The starting design is an antibody Fv directed at the phosphocarrier protein HPr from Silvimonas. A structure prediction model produced every structure and binding outcome described here, and none has been measured.

Target: MHSETFVFTDEAGLHTRPAASLVQLARTLKAEILLQRAGKSAPATNLIKLMGLGIVQGDEVTILAEGEDAADAVRQVRELFGVTHG

Starting design: VH: EVQLVESGGGLVQPGGSLRLSCAASGFSLNDYEIHWVRQAPGKGLEWVASIIPRVGITSYADSVKGRFTISADTSKNTAYLQMNSLRAEDTAVYYCARLDDDDDSSFGPLGLAYWGQGTLVTVSS VL: DIQMTQSPSSLSASVGDRVTITCRASQSVGSNYLAWYQQKPGKAPKLLIYSSRYLYSGVPSRFSGSRSGTDFTLTISSLQPEDFATYYCQQFGEGFSLTFGQGTKVELK

Computed backbone of the complex, before any changes:
Amino acid sequence: MHSETFVFTDEAGLHTRPAASLVQLARTLKAEILLQRAGKSAPATNLIKLMGLGIVQGDEVTILAEGEDAADAVRQVRELFGVTHG
Amino acid sequence: EVQLVESGGGLVQPGGSLRLSCAASGFSLNDYEIHWVRQAPGKGLEWVASIIPRVGITSYADSVKGRFTISADTSKNTAYLQMNSLRAEDTAVYYCARLDDDDDSSFGPLGLAYWGQGTLVTVSS
Amino acid sequence: DIQMTQSPSSLSASVGDRVTITCRASQSVGSNYLAWYQQKPGKAPKLLIYSSRYLYSGVPSRFSGSRSGTDFTLTISSLQPEDFATYYCQQFGEGFSLTFGQGTKVELK
């Protein structure tokens, strides 16, 4: 099990476009991934549940991954939200 | 309890059009990803299109892009596949299916857990 | 796109046999989210296994799934008469697309 907590920075929050990008990435990975916010969790493979987390700019968000290559999965998800132009 | 029922199949000439319906009951269409999957006679399963009705995201197989349009009417709890410019290779049984996932904090197993009975589309001169 | 190749294309087996069906992703990476379906003639497919290894509700424990790299395996530990069917694997493709293997027909000898 690997996890990383970060502060979400996108001014529009986890809206449809970045949520869809996460779902598409997560569905290609060897590890299983949850996003967590304010005590609630959603599988990274489910767009509707992810958007239901209500993530906005400034929220603390945790990426939780289990399985093969879980550390790499956390890295890839983190890069989706934290890289330049990302 | 959970059911999907396809309708609208039939015999059509090449170049013709048909609209398939997928009526859902026992769940809200707005809460799930819905897929159309087809199967030509004696052949395997082929994914055709998907829709996430809540947000209006649609996706299409290359073989149908530009000819088929998936849509949903959440007030009728029904998804649709509008098929235009039909070809002989579109002949198949068309299924609609609901993509299921795990309920909550578990890592989500994904699968097409509920399927309709299928509706036959025959495209023939 | 990921291509899924099932082997064998068909097989004949006796009641009680251990049956193994393999689904191979092409040289590209296979995802953990592979599913297995059973389909009998004239019927819609039924979900058996999801996420490579989890049994769907109501599926007998003689069915199991596993993954080794890009090779995914469906095993029937002791074949029963009702297991005569065609089996398909399914992966996620680009976007919100799906990709199916070509199928494996299991015939009861």
């Amino acid at each position: 099990m690997h996890s990383e907590t970060f502060v979400f920075t996108d001014e529009a929050g986890l809206h449809t476009r970045p949520a869809a990008s996460l779902v598409q990435l997560a569905r290609t990975l060897k590890a299983e991934i949850l996003l967590q916010r304010a005590g609630k969790s959603a599988p990274a493979t489910n767009l509707i549940k992810l958007m239901g987390l209500g993530i906005v700019q400034g929220d603390e968000v945790t990426i939780l991954a289990e399985g093969e290559d879980a550390a790499d999965a956390v890295r890839q998800v983190r890069e989706l939200f934290g890289v330049t132009h990302g | 309890e959970v059911q999907l029922v396809e309708s609208g199949g039939g015999l059509v000439q090449p170049g013709g059009s048909l609209r398939l319906s997928c009526a859902a009951s026992g769940f809200s269409l707005n809460d799930y990803e819905i897929h159309w999957v087809r199967q030509a006679p004696g052949k395997g399963l082929e994914w055709v299109a998907s829709i996430i009705p809540r947000v209006g995201i649609t996706s299409y197989a290359d073989s149908v892009k530009g000819r088929f349009t998936i849509s949903a009417d959440t007030s009728k709890n029904t998804a649709y596949l509008q098929m235009n410019s039909l070809r002989a290779e579109d002949t198949a049984v068309y299924y609609c299916a609901r993509l299921d996932d795990d309920d909550d904090s578990s890592f989500g197993p994904l699968g097409l857990a509920y399927w309709g009975q299928g509706t036959l589309v025959t495209v023939s001169s | 796109d990921i291509q899924m190749t099932q082997s064998p294309s068909s097989l004949s087996a006796s009641v009680g046999d251990r049956v193994t069906i393999t689904c191979r992703a092409s040289q590209s990476v296979g995802s953990n989210y592979l599913a297995w379906y059973q389909q009998k003639p004239g019927k819609a497919p039924k979900l058996l296994i999801y996420s490579s290894r989890y049994l769907y509700s109501g599926v007998p424990s003689r069915f199991s799934g596993s993954r080794s790299g890009t090779d995914f395996t469906l095993t029937i530990s002791s074949l029963q008469p009702e297991d005569f069917a065609t089996y398909y694997c399914q992966q996620f493709g680009e976007g919100f697309s799906l990709t199916f293997g070509q199928g494996t027909k299991v015939e009861l000898k």

Binder residues carry HC or LC for heavy or light chain, numbered sequentially along each chain. Residues without a prefix belong to HPr.

The Fv gathers around Arg27, on an HPr helix. HC Glu33 forms a salt bridge with it, while LC Tyr33, LC Phe92 and LC Phe96 lie against it. On one side, HC Ile52, HC Arg54 and HC Val55 of CDR-H2 cover Thr16, Leu47, Ile48 and Met51. On the other, CDR-L1 follows the stretch from Thr28 to Glu32. CDR-H3 brings HC Asp101 and HC Asp102 to Lys49 and lays HC Phe107 across the strand residues Glu32, Ile33, Leu34 and Glu66. This design is the first incumbent, the running best on which each variant is built and against which it is judged.

HC S105Q with HC G108L, both in CDR-H3, is predicted to impair binding. HC position 105 has no lasting contact with either side chain. HC Gly108 only grazes Pro43 and Thr45, whereas the leucine leans on Glu32. Some contacts appear elsewhere, but HC Phe107 trades Ile33 and Glu66 for Pro43, and HC Leu110 leaves Thr45. Bulk in place of glycine may unsettle its neighbours, though the two changes cannot be separated.

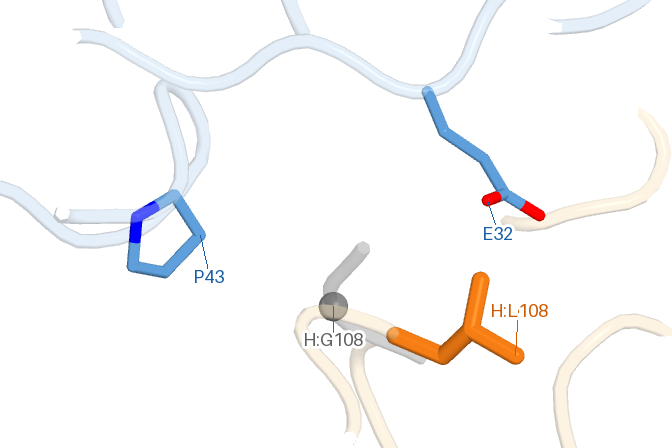
HC G108L beside Glu32 and Pro43, with the old side chain in gray, the new one in orange and target residues in blue. The close-ups each come from a single predicted structure, whose polar contacts are dashed; the text follows the consensus of the predictions, so the two can differ.

Combining LC V29W and LC F96I gives a large predicted loss. In CDR-L1, the valine rests against Lys30, and the tryptophan meets Thr28 instead. In CDR-L3, LC Phe96 spans Ala20, Val23, Gln24 and Arg27, while isoleucine merely brushes Arg27. A broad ring can cover adjacent helical turns in a way a shorter, branched side chain cannot, so that lost coverage is a plausible cause.

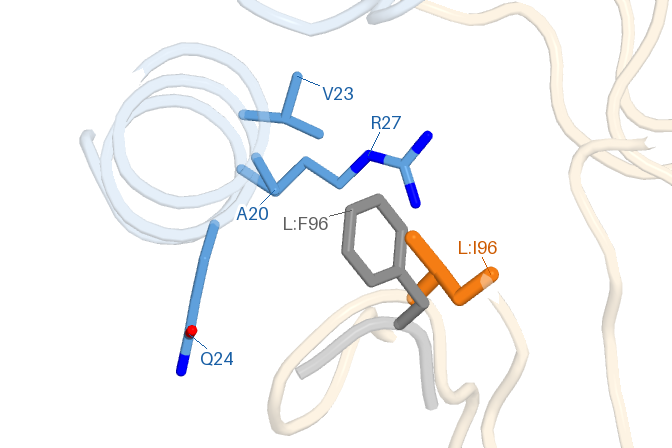
LC F96I at the helix bearing Ala20, Val23, Gln24 and Arg27.

The variant carrying LC N32Q and LC G95T is less likely to bind, by the model. LC Asn32 makes a main-chain hydrogen bond with Leu29 and also hydrogen-bonds to Glu32. The longer glutamine still touches this stretch but exchanges both bonds for one to the Lys30 backbone. LC position 95, in CDR-L3, stays at the fringe of Gln24, and HC Pro109 takes over Thr45 from HC Leu110. The poorer hydrogen bonding may be responsible, as may the loss of a flexible glycine.

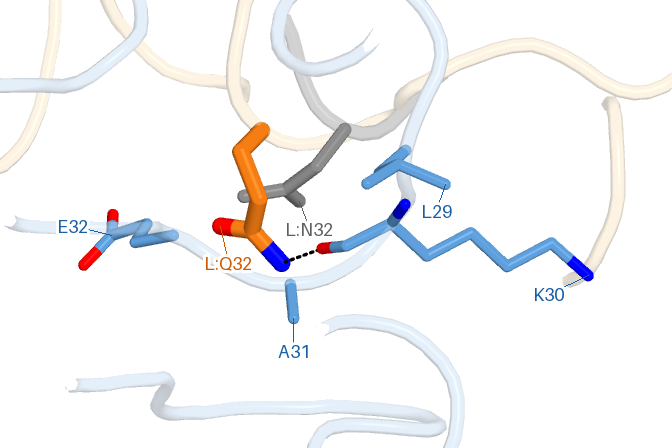
LC N32Q alongside Leu29, Lys30, Ala31 and Glu32.

LC Y54N together with LC F92Y is predicted to be deleterious. LC Tyr54, in CDR-L2, just reaches Glu32, and asparagine makes no lasting contact. At LC position 92 in CDR-L3, either ring sits against Arg27. Thr45 again passes from HC Leu110 to HC Pro109. These small differences do not clearly explain the result.

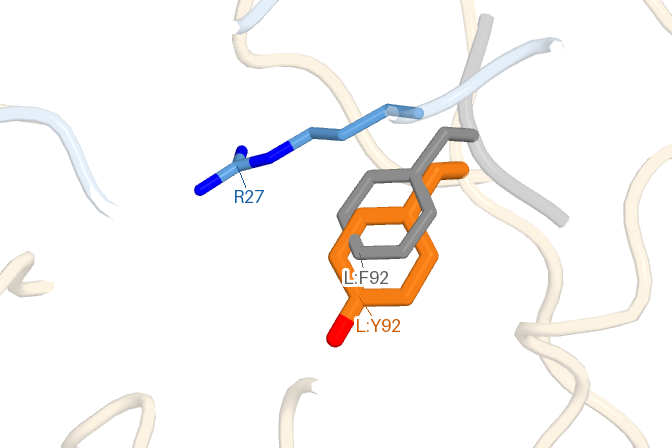
LC F92Y next to Arg27.

Pairing HC S105L with LC N32H is predicted to be neutral, and the incumbent stays. The leucine gains only a glancing contact with Leu34. The histidine preserves the hydrogen bonds to Leu29 and Glu32 and the contact with Lys30, although LC Ser31 slips off Thr28. Histidine can donate a hydrogen bond at about the same reach as asparagine, which may be why it appears tolerated here when the glutamine variant fares worse.

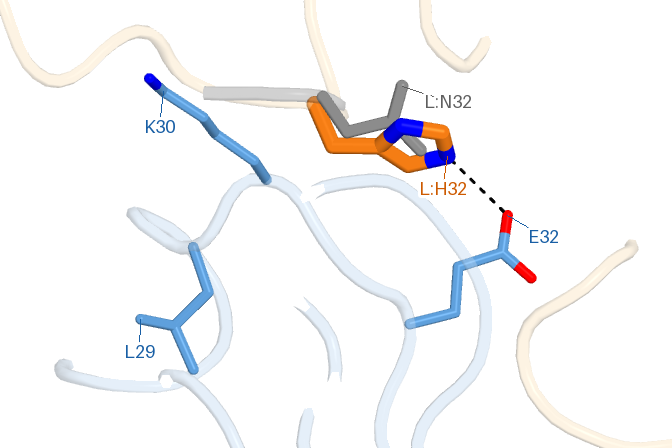
LC N32H with Leu29, Lys30 and Glu32.

HC D31W and HC E33R, both in CDR-H1, are predicted to diminish binding sharply. The model cannot place this variant with confidence, so its contacts are unknown. In the incumbent, HC Asp31 only skims Ile48, but HC Glu33 pairs with Arg27. Putting a positive charge opposite that arginine is the likelier problem, though the tryptophan may contribute.

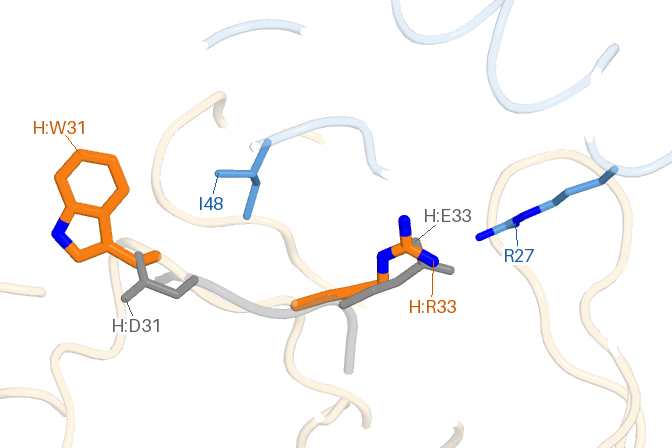
HC E33R and HC D31W, shown with Arg27 and Ile48.

With HC I52Y and LC Y33F, the design is much less likely to bind, by the model. HC Ile52 fits against both Leu47 and Ile48, while tyrosine keeps only Leu47, and nearby HC Val55 moves from Met51 to Leu47. Without its hydroxyl, the ring at LC position 33 retains Arg27 and Thr45 but loses Glu32. HC Phe107 also lets go of Ile33 and Glu66. The aliphatic patch may suit a compact side chain better than a large polar ring, but either change could be at fault.

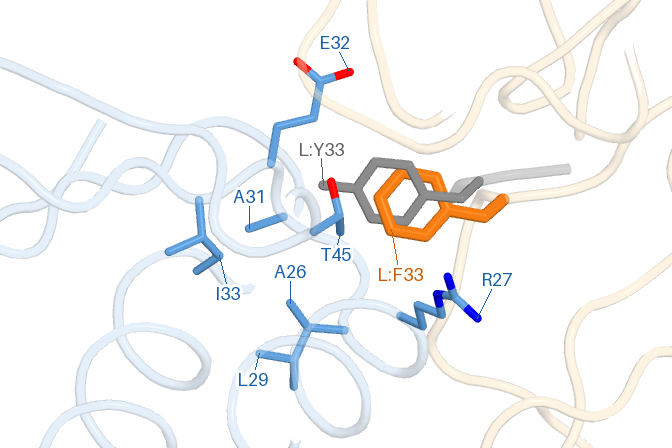
LC Y33F among target residues including Arg27, Glu32 and Thr45.

HC L99M plus LC E94S, one in each CDR3, brings a large predicted loss. The leucine's faint contact with Arg27 disappears, and the serine comes just within reach of Arg27 and Thr28, where the glutamate had no stable partner. The whole Fv shifts on HPr. It gains hydrogen bonds at Ala26 and Arg27, but HC Val55 loses Met51 and HC Phe107 loses Ile33 and Leu34. The cost seems to lie in this rearrangement more than in either residue's own contacts.

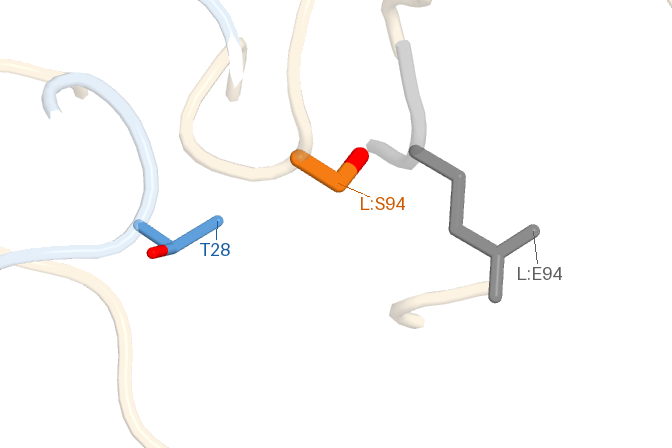
LC E94S near Thr28, with the old binder overlaid on the new pose.

HC D100I with HC P109G is predicted to improve binding, and this variant becomes the incumbent. Neither CDR-H3 position holds a contact with HPr before or after. Elsewhere, LC Tyr54 now lies against Glu32 and hydrogen-bonds to it, while LC Tyr33 gives up Glu32 and LC Phe92 gives up Arg27. The benefit is presumably indirect: removing one charge from an acidic loop and relaxing a rigid proline may let the Fv settle differently.

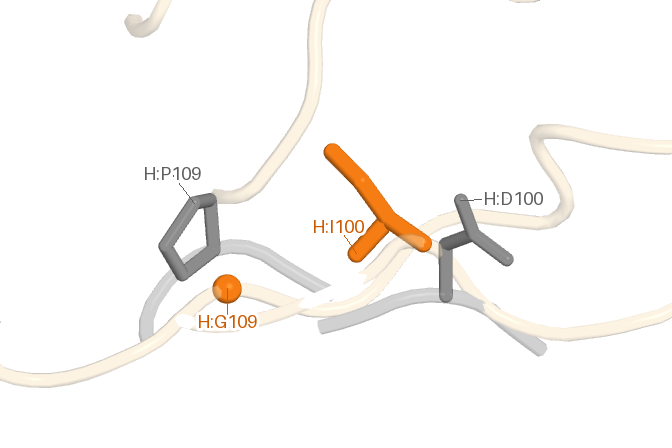
HC D100I and HC P109G, with no target residue near enough to be drawn.

LC R53Y and LC F96Y together are predicted to diminish binding. In the incumbent, LC Arg53 of CDR-L2 forms a salt bridge with Glu32, which an uncharged tyrosine cannot replace. Its neighbour LC Tyr54 loses Glu32 as well. The tyrosine at LC position 96 keeps Val23 and Arg27 and hydrogen-bonds to the Ala20 backbone, but drops Gln24, and HC Val55 leaves Met51. The weakened hold on Glu32 is a reasonable explanation.

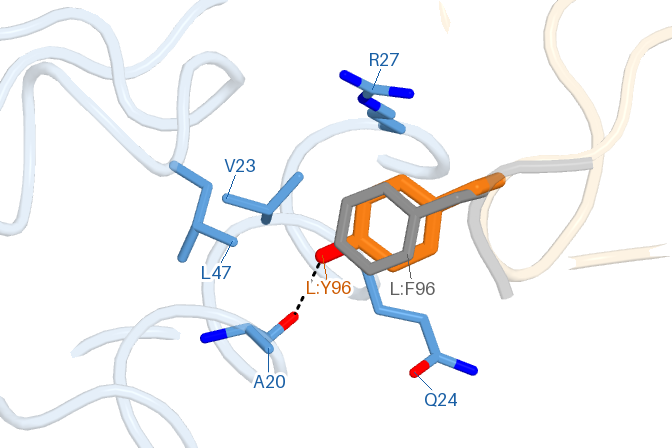
LC F96Y with Ala20, Val23, Gln24, Arg27 and Leu47.

LC E94S with LC L98S yields a predicted gain, and both changes are carried forward in a new incumbent. Neither CDR-L3 position engages HPr steadily in either form. Between them, the backbone of LC Gly95 gains a hydrogen bond to Arg27, while LC Phe96 loses Arg27 and HC Phe107 loses a contact with Leu64. A subtle reshaping of the loop may be what helps. LC E94S also appeared in the variant whose pose shifted, so its effect may depend on context, or HC L99M may have caused that loss.

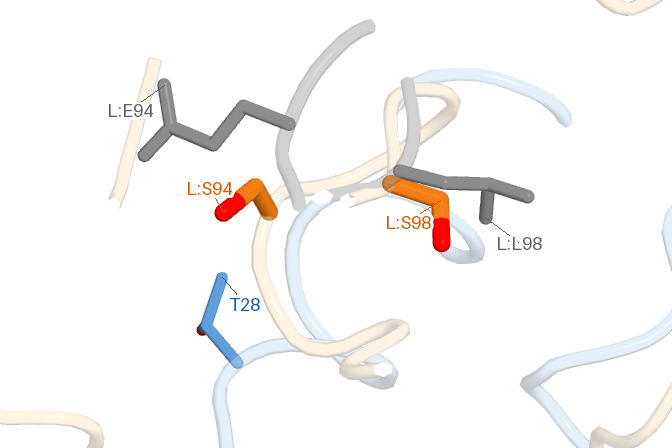
LC E94S and LC L98S, shown with Thr28.

HC I57R combined with LC S31Y is predicted to be deleterious. In CDR-H2, the isoleucine lightly touches Thr16, Ala20 and Leu47, and the arginine settles against Ala20. The larger difference is in CDR-L1, where LC Ser31 hydrogen-bonds to the backbones of Arg27 and Thr28 and nestles against Thr28 and Leu29. Tyrosine exchanges all this for contact with Lys30. It is probably too large to approach the end of the helix so closely.

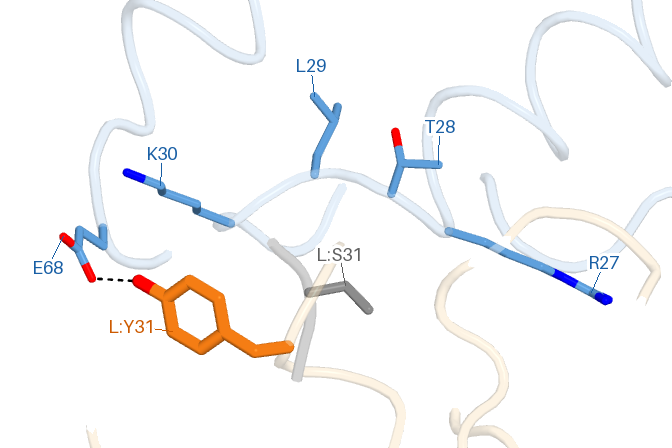
LC S31Y with Arg27, Thr28, Leu29, Lys30 and Glu68.

The model finds the variant with HC E33P and LC R53H far less likely to bind. It offers no reliable placement for the Fv. The changes remove the side chains that form salt bridges with Arg27 and Glu32, and proline may also distort the heavy-chain backbone. Both variants that replace HC Glu33 lack a dependable pose, which suggests that it is an anchor, although each carries a second change.

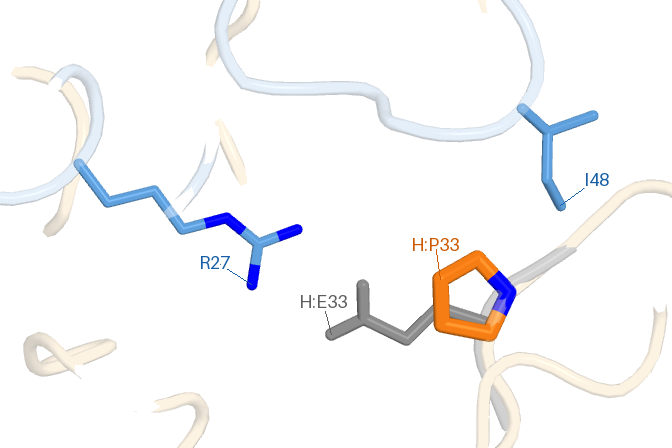
HC E33P with Arg27 and Ile48, the variant overlaid on the earlier design's pose.

HC S28T with HC I57L leaves predicted binding about the same, so neither is kept. HC position 28, in CDR-H1, makes no lasting contact either way. Leucine at HC position 57 stays loosely beside Ala20 and Leu47, and LC Phe96 regains Arg27. Both are conservative swaps at the margin of the interface, which fits the lack of effect.

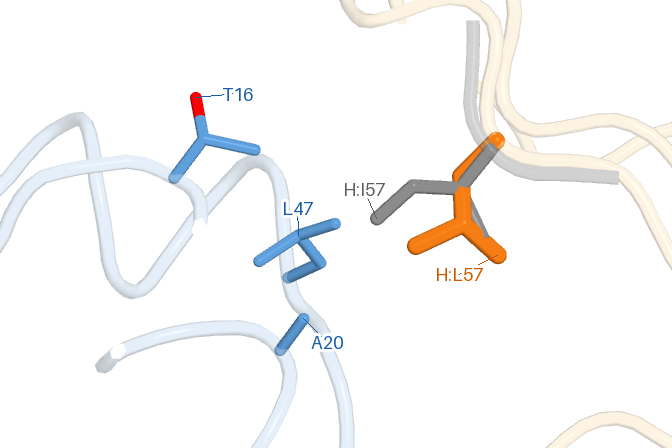
HC I57L near Thr16, Ala20 and Leu47.

LC S31R with LC Y54T is predicted to impair binding. The arginine keeps contact with Thr28 but, like tyrosine before it, loses the serine's backbone hydrogen bonds. The short threonine no longer engages Glu32, and the salt bridge from LC Arg53 goes too. A new salt bridge between framework LC Arg67 and Glu68 apparently does not compensate.

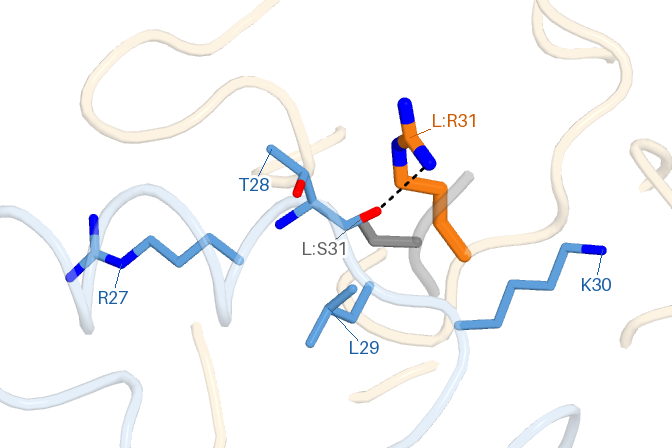
LC S31R beside Arg27, Thr28, Leu29 and Lys30.

The best design overall carries HC D100I, HC P109G, LC E94S and LC L98S. It is predicted to bind better than the starting design, and its interface is modelled with confidence. None of the changed residues makes a steady contact with HPr.

Final design: VH: EVQLVESGGGLVQPGGSLRLSCAASGFSLNDYEIHWVRQAPGKGLEWVASIIPRVGITSYADSVKGRFTISADTSKNTAYLQMNSLRAEDTAVYYCARLIDDDDSSFGGLGLAYWGQGTLVTVSS VL: DIQMTQSPSSLSASVGDRVTITCRASQSVGSNYLAWYQQKPGKAPKLLIYSSRYLYSGVPSRFSGSRSGTDFTLTISSLQPEDFATYYCQQFGSGFSSTFGQGTKVELK

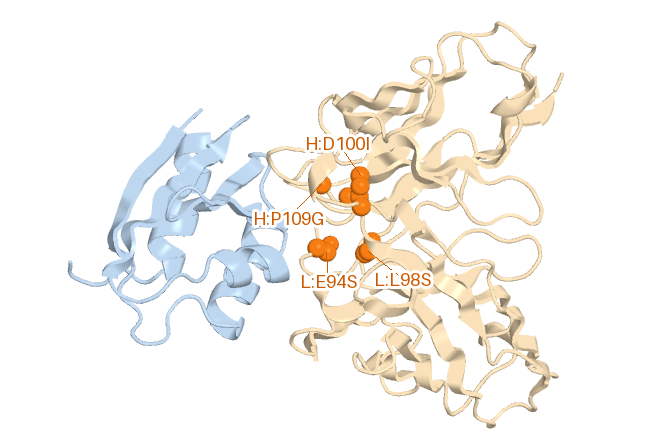
The final complex, with HPr in pale blue, the Fv in pale orange and side chains that differ from the start as orange spheres.

Every variant pairs two changes, so preferences at single positions are inferences. The predictions favor an acid at HC position 33 facing Arg27, and arginine and tyrosine at LC positions 53 and 54 holding Glu32. They favor a small serine at LC position 31 against the end of the helix, asparagine or histidine at LC position 32, tyrosine at LC position 33, and phenylalanine at LC position 96 over Ala20, Val23 and Gln24. Compact aliphatic residues at HC positions 52 and 55 suit the patch around Leu47, Ile48 and Met51. HC Phe107 on the strands and HC Asp102 at Asn46 and Lys49 also carry the modelled interface, though neither is varied.

The predictions disfavor removing either the Arg27 or the Glu32 salt bridge, adding bulk at LC position 31 or HC position 52, shortening LC Tyr54 or LC Phe96, and changes that pull HC Phe107 off Ile33. The predicted gains come from CDR3 positions outside direct contact, with these anchors left in place.